Q: What are the two sequences?

A: The target is an RNA-binding S4 domain-containing protein from Flavobacteriales: MINKKKPIRSIDNELIRLNKFISNSGICSRREADEFIKLGMVNVNGKIITKMGYKVLPNDIIKYDGQIITNSKPVYILINKPKGFLASSTDKKVKKSVNDLINISNLNKIYPFDNMGRTSSGLLLLSNDLYFKKKLNSSKKGVRMIYKITLDKSINNLNLEKINKAHYINNKKIEFKSVSYISGNSKKDLGIECFNIESGEIVKIFKKINFIVEQIDRVTYGSLTKKDLTRGKWRHLTSKEKGFLQMH

The starting design is a 92-residue minibinder: SAEQARQNARVEAIFAEFLPKASPADRVRFERALRLFLDSQRSGRPLTASDKEFALDALKSFIGRFMKGMSDSQFRLMRLAFYIIKLQKGRQ

Modelled complex:
């Protein structure tokens, strides 16, 4: 009746479920991969596959939405972004971006986790793992972030209290965990602790109360800090750092 | 089970190693999280929703604070402990 397939040597010929292959590429979750397979977005060796539970060999050529994907480990990069550089890719012909600072072979698919504008600096995470990016951006509590900002003019306690209240940008509720003066600095300088709030959103909130953010620097992103990572430099995340960021 | 008891003892050992390095306030918070984890594991009962929220927050804070000093095996065990709590269905 059922005929067991002859065992294949474990070093060469282990079959991988197509949905796991797709999720390992960093495109999406394993569950999302099944939906994409059903929709006919996945091609194996030139053939569209819609069968659930389909298995592939390591050498199979797998395309998602016309793009070749691999079962290789994704790249995760932390950069201490300097001012003057865009966080986004180099689609536009012009301008300096973080891609100019990151000199890794085959960097075609590395994307930033959020948009830091040219006036923003500090810790920025980049990856080709879209599932990881989506998971971090949609987490319930969000990623803990700390910013240091410098305003165009001193801010008094009354206006600081206004900042500490809930704000709304495009119907997104934004509430800081804390906003405070930095000990030893002028009253133009603030430390902000928050969860999943982009630098551009902070700038807009201060603009609503007539303060211009002249400098904004992300000094903490989750467990990641600037320790041993000077301005303009980048490194790969360690395994522990990746694992911790995925805990939410 | 014998496996669970060994894992629980290792989690206790990790806390014993790193708790002295925490502030007094953090130490109280982390000790409560450990107790909630162990009590839930030993009783087999899931945590209440509020205890679960507290434990997850405190465990994540503990791991984030000390992960640089943890071995890879310690980190993996603490991450497992976190997900054991996270995947519980909350007690009504």
């Amino acid at each position: 009746m059922i005929n067991k397939k002859k065992p294949i040597r474990s070093i060469d010929n282990e079959l991988i479920r197509l949905n796991k292959f797709i999720s390992n590429s960093g495109i999406c979750s394993r569950r999302e991969a099944d939906e994409f397979i059903k929709l006919g977005m996945v091609n194996v060796n030139g053939k569209i596959i819609t069968k659930m539970g389909y298995k592939v060999l390591p050498n199979d050529i797998i395309k998602y939405d016309g793009q070749i994907i691999t079962n290789s480990k994704p790249v995760y990069i932390l950069i201490n972004k300097p001012k003057g550089f865009l966080a986004s890719s180099t689609d536009k012909k012009v301008k300096k971006s973080v891609n100019d600072l990151i000199n890794i072979s085959n960097l075609n698919k590395i994307y930033p986790f959020d948009n830091m504008g040219r006036t923003s600096s500090g810790l920025l995470l980049l990856s080709n793992d879209l599932y990881f990016k989506k998971k971090l951006n949609s987490s319930k509590k969000g990623v803990r972030m700390i910013y240091k900002i410098t305003l165009d003019k001193s801010i008094n306690n009354l206006n600081l209290e206004k900042i500490n209240k809930a704000h709304y940008i495009n119907n997104k509720k934004i509430e800081f965990k804390s906003v405070s003066y930095i000990s030893g600095n002028s009253k133009k300088d603030l430390g902000i602790e928050c969860f999943n709030i982009e630098s551009g959103e902070i700038v807009k909130i201060f603009k609503k109360i007539n303060f211009i953010v002249e400098q904004i620097d992300r000094v903490t992103y989750g467990s990641l800090t600037k320790k041993d990572l000077t301005r303009g430099k980048w490194r790969h995340l360690t395994s522990k750092e990746k694992g911790f960021l995925q805990m939410h | 089970s014998a496996e669970q008891a060994r894992q629980n003892a290792r989690v206790e050992a990790i806390f014993a190693e790193f708790l002295p390095k925490a502030s007094p306030a953090d130490r109280v918070r982390f000790e409560r999280a450990l107790r909630l984890f162990l009590d839930s594991q030993r009783s087999g009962r899931p945590l209440t929703a509020s205890d679960k929220e507290f434990a997850l927050d405190a465990l994540k804070s503990f791991i984030g604070r000390f992960m640089k000093g943890m071995s890879d095996s310690q980190f993996r065990l603490m991450r497992l402990a976190f997900y054991i709590i996270k995947l519980q269905k909350g007690r009504q």

Q: Where do they meet?

A: The binder's helices 3 and 4 gather around the target's C-terminal stretch, K240 to H248, including the hydrophobic F244 and M247. All structures and outcomes here are computed from models of the interface, not measured. Each mutant edits the working design, the best binder so far, and is compared with it.

Q: What does D57E+F75I do?

A: Predicted binding is much weaker, with no reliable pose. Originally, binder D57 forms a salt bridge with target K141, and binder F75 lies against target K240, G243 and F244. Lengthening the acid or removing the ring could be responsible.

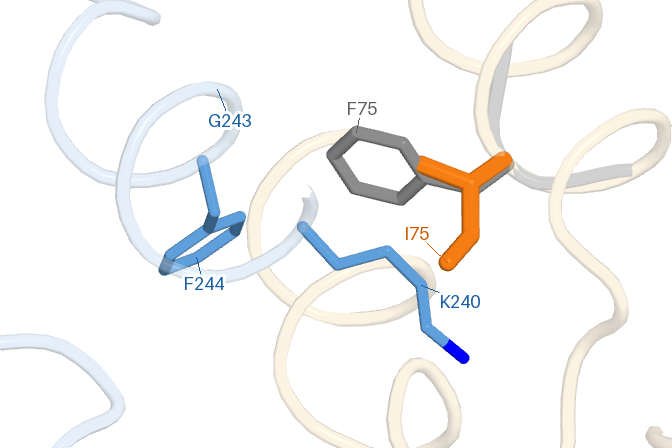
F75I beside target K240, G243 and F244, with the old side chain gray, the new orange and target residues blue. Dashes in these pictures mark polar contacts in a single prediction; some don't hold up in repeat predictions, and the text doesn't count them.

Q: And I63F+M67Y, in helix 3?

A: It underperforms in silico. Binder F63 still touches target F244 and M247, and Y67 hydrogen-bonds to target S223, but the backbone bond to target K240 goes. Binder F75 and R79 also lose packing, so the added rings may crowd the interface.

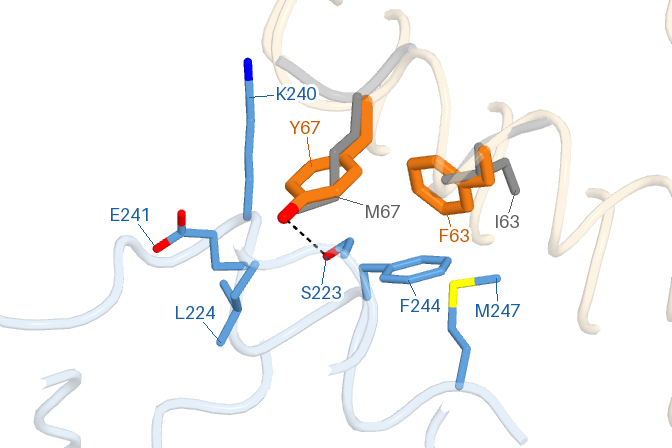
I63F+M67Y near target S223, K240, F244 and M247.

Q: What about F75Q alone?

A: It is predicted to be severely damaging, leaving the binder's placement uncertain. A polar amide probably cannot replace a flat, hydrophobic ring on the surface around target G243, which has no side chain.

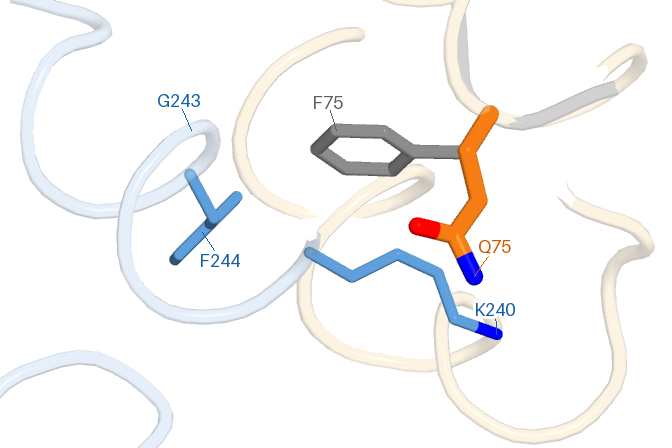
F75Q with target K240, G243 and F244.

Q: How does F75R+F82M fare?

A: Predicted binding falls sharply, and no convincing complex emerges. The edits put a positive charge near target K240 and remove the binder's ring from target M247; either could hurt.

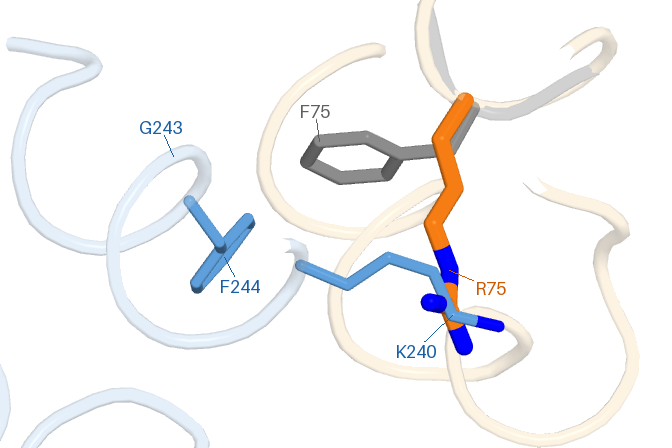
F75R against target K240, G243 and F244.

Q: And F82S?

A: This is predicted to be highly deleterious, without a dependable pose. Serine is probably too small and polar to cover target M247 as phenylalanine does, though the ring might also support the binder's fold.

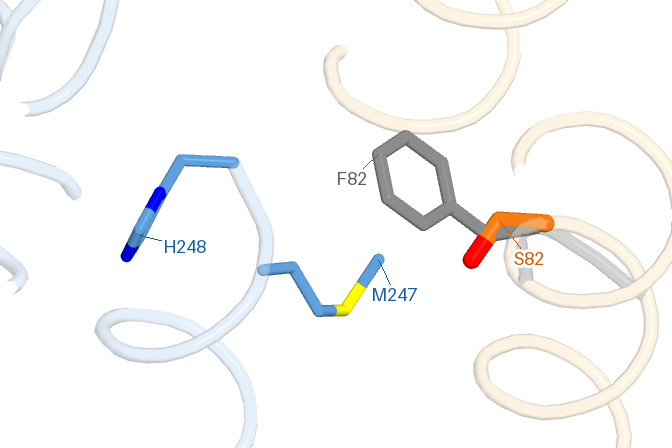
F82S near target M247 and H248.

Q: What happens with M67Q+R79K?

A: The pair is predicted to impair binding greatly, and the docking is unresolved. Binder M67 normally contacts target S223, E241 and F244, while R79 rests on target M247. Added polarity at 67 or the shorter base at 79 may be costly.

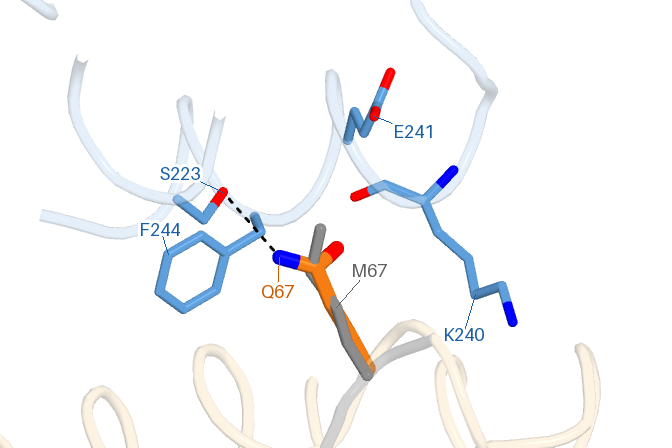
M67Q among target S223, K240, E241 and F244.

Q: And M67L?

A: It is predicted to improve binding and joins the working design. Leucine keeps the backbone bond to target K240 and the packing on E241 and F244, trading contact with S223 for K240. Binder K68 now reaches target K227 and K240, and binder F75 reaches target M247. A compact hydrophobe seemingly lets the helices settle better.

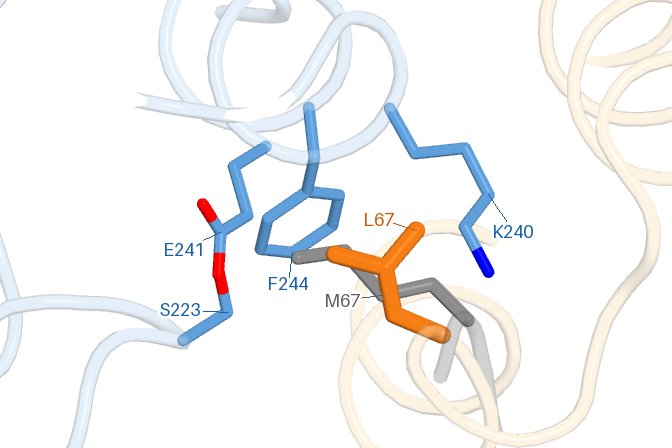
M67L beside target S223, K240, E241 and F244.

Q: What about I63T+I84R?

A: This mutant outperforms in silico, so both edits stay. The smaller binder T63 keeps target F244 but leaves M247. Binder I84 has no lasting partner, whereas the longer R84 reaches L39 on a separate target helix. That wider footprint may help, though neither edit is tested alone.

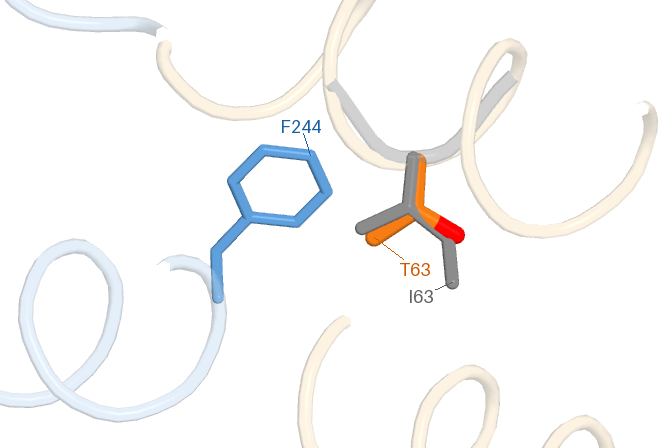
I63T next to target F244.

Q: How does K60R+L87M do?

A: Predicted binding is stronger, and both enter the working design. Binder R60 retains lysine's packing on target F244 and hydrogen bond to the M247 backbone, but no longer packs against M247. Binder M87 touches target L39 and M41, as leucine does. These contacts leave the gain unexplained.

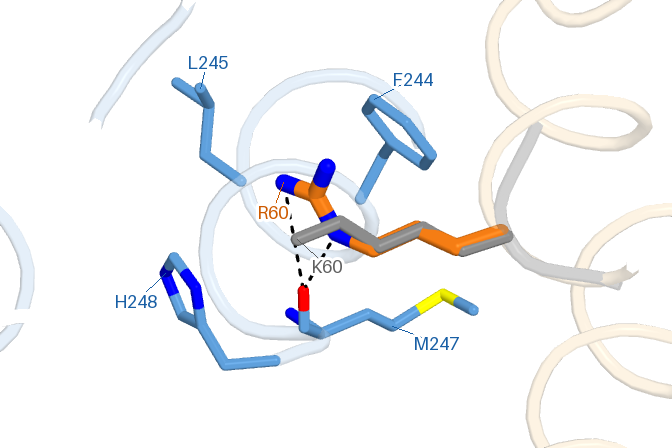
K60R with target F244, M247 and H248.

Q: And Y83F, in helix 4?

A: It is predicted to be neutral and is not kept. Removing the hydroxyl costs hydrogen bonds to target D65 and the Q246 backbone, but the ring still lies on target M41, D65 and M247. Packing appears to matter more than those bonds.

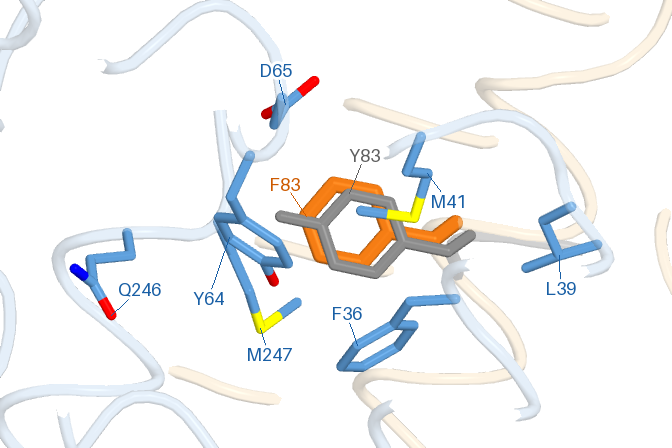
Y83F amid target M41, D65, Q246 and M247.

Q: What about L80E+Y83F?

A: Together they are predicted to be very damaging. Binder L80 only grazes target E35, F36 and L39, and E80 finds no regular partner. Binder F83 loses its packing, and R76 and R79 lose contacts with target E32. Since Y83F alone is tolerated in the models, the likely cause is the new acid, perhaps repelled by target E35.

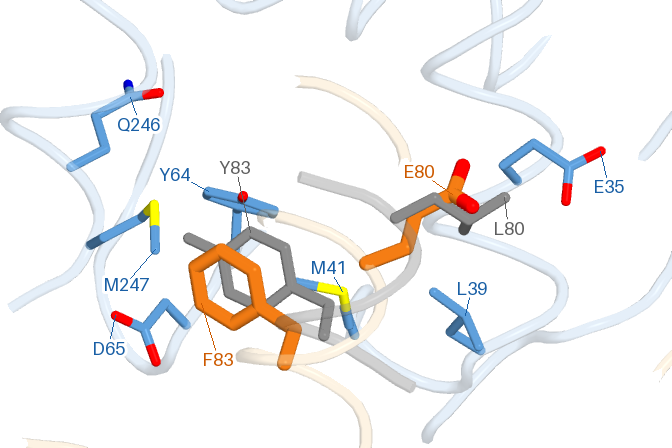
L80E+Y83F near target E35, L39, M41 and D65.

Q: And L67F+R76K?

A: Predicted binding is weaker. Binder F67 gains target S223 but loses F244, while K76 touches target E32 without arginine's salt bridge. Binder Y83 also parts from target D65. The blame cannot be divided between the edits.

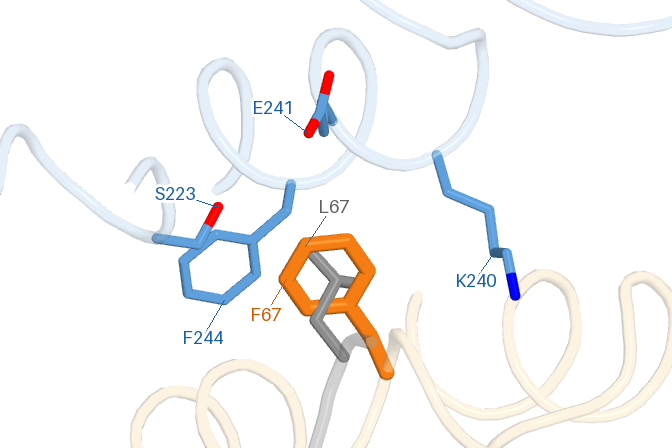
L67F beside target S223, K240, E241 and F244.

Q: What does R60S+F75H do?

A: It underperforms badly in silico, yielding no trustworthy arrangement. Serine likely falls short of arginine's reach to the target M247 backbone, and histidine puts a smaller, more polar ring by target F244. Either may contribute.

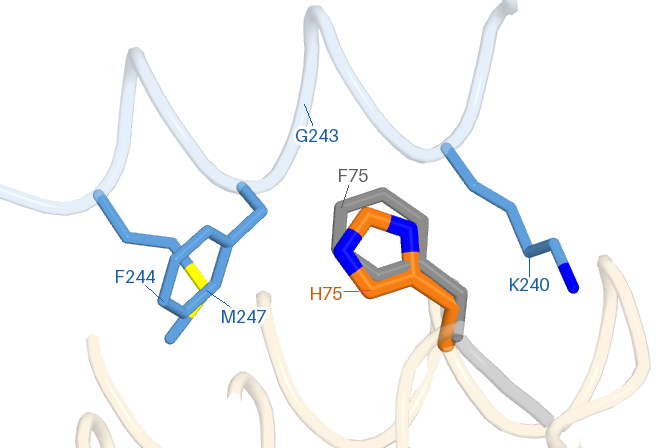
F75H with target K240, G243, F244 and M247.

Q: How about R76G+Y83L?

A: The combination is predicted to be deleterious. Glycine gives up the salt bridge to target E32 and may loosen the binder's helix. Binder L83 touches target F36 and M41 but loses D65, M247 and tyrosine's hydrogen bonds.

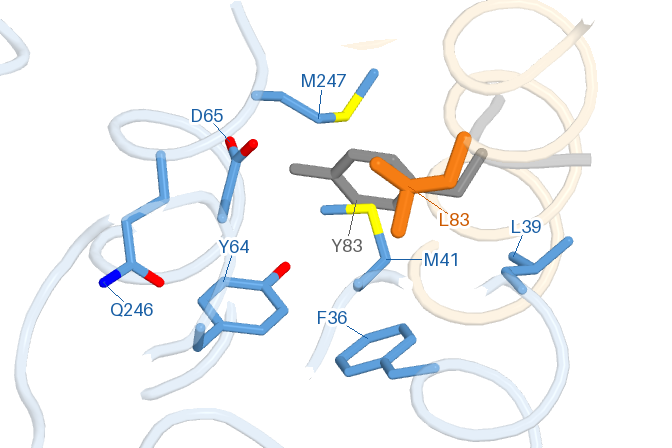
Y83L among target F36, M41, D65 and M247.

Q: And R60Y?

A: It is predicted to be tolerated, without a gain, so arginine stays. Tyrosine lies against target F244, M247 and H248 and hydrogen-bonds to H248. However, the bond to the target M247 backbone goes, as does binder K86's bond to the H248 backbone. These changes may cancel.

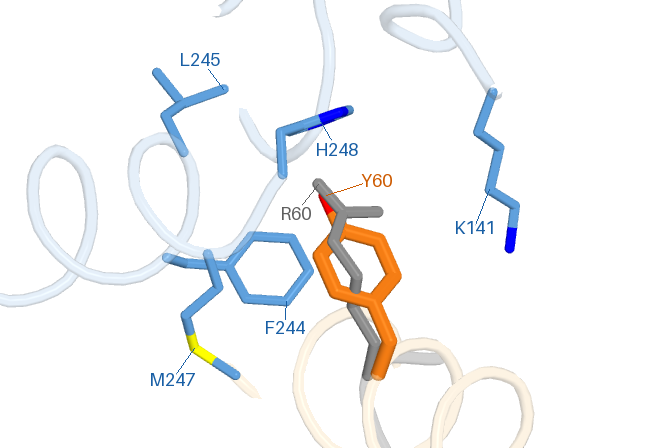
R60Y near target F244, M247 and H248.

Q: What happens with G64W+R79Y?

A: Predicted binding is far weaker, with no credible pose. Binder G64 just brushes target F244, where tryptophan may not fit. Binder R79 in the working design bonds to the target I27 backbone, pairs with E32 and packs on F36 and M247, a combination tyrosine is unlikely to reproduce.

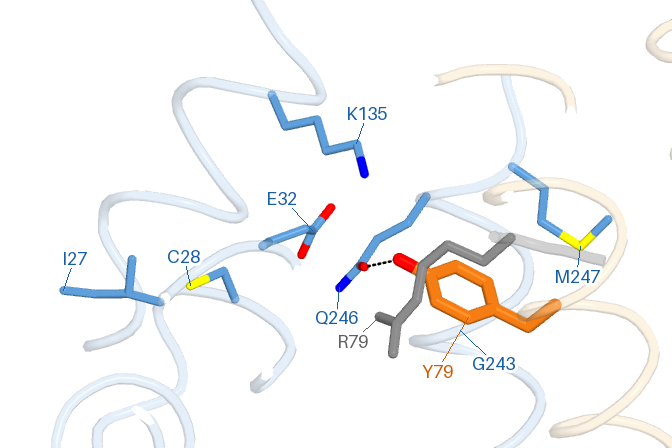
R79Y beside target I27, E32 and M247.

Q: And K68N+R84Q?

A: Predicted binding is essentially unchanged, and the working design stands. Binder N68 leaves target K227 and only skims its surroundings. Binder Q84 keeps target L39 but lacks arginine's salt bridge to E35. Neither binder charge seems essential.

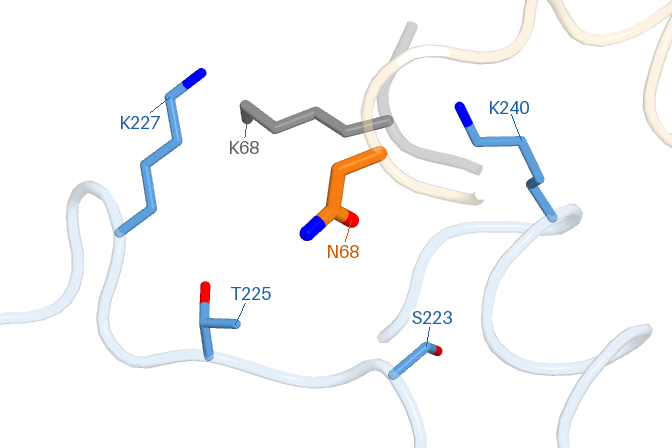
K68N with target S223, T225, K227 and K240.

Q: What about L67Y+R79N?

A: This is predicted to impair binding heavily, and the binding mode is unclear. Tyrosine may crowd leucine's place by target F244, while the short, neutral asparagine cannot form a salt bridge with target E32.

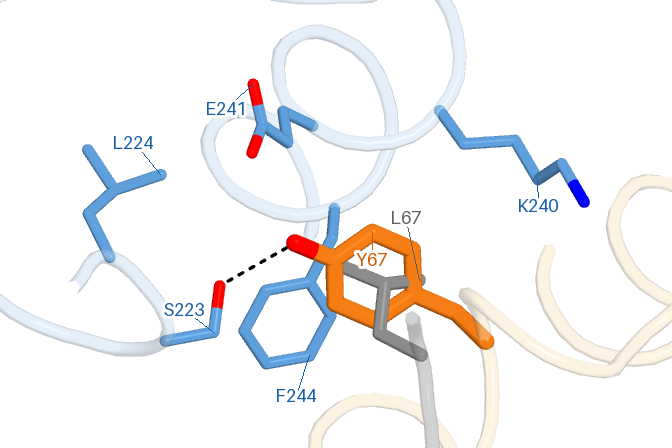
L67Y among target S223, K240, E241 and F244.

Q: Which design is best overall?

A: The one carrying K60R+I63T+M67L+I84R+L87M, which has a confidently modelled interface and far stronger predicted binding than the start: SAEQARQNARVEAIFAEFLPKASPADRVRFERALRLFLDSQRSGRPLTASDKEFALDALRSFTGRFLKGMSDSQFRLMRLAFYRIKMQKGRQ

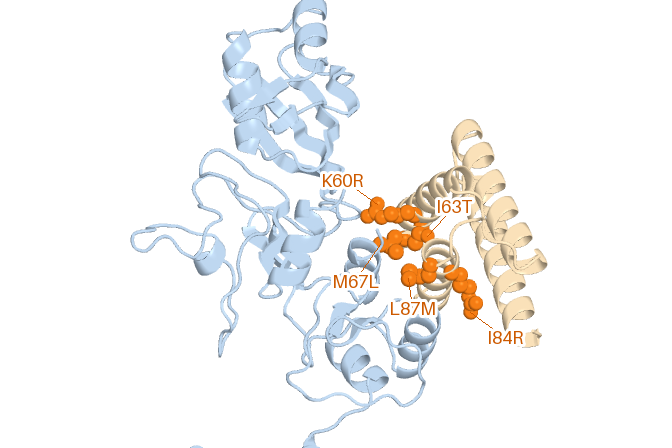
The final complex, with the target pale blue, the binder pale orange and side chains that differ from the start as orange spheres.

Q: What does this target want from a binder?

A: The predictions favor hydrophobic cover over target G243, F244 and M247, with phenylalanine at binder 75 and 82 and leucine at 67. Binder 83 suits an aromatic ring, its hydroxyl optional, and 60 accepts arginine or tyrosine, both long and able to hydrogen-bond.

They also favor a second foothold: arginines at binder 76 and 79 facing target E32, a long polar side chain at 84 on target L39, and methionine at 87 on target L39 and M41. Support for these, and for threonine at 63, comes only from paired edits.

The clearest things to avoid are polar replacements for binder F75 or F82 and an acid at 80. Aromatic rings at binder 63, 64 or 67 also appear unfavorable, though always alongside another edit.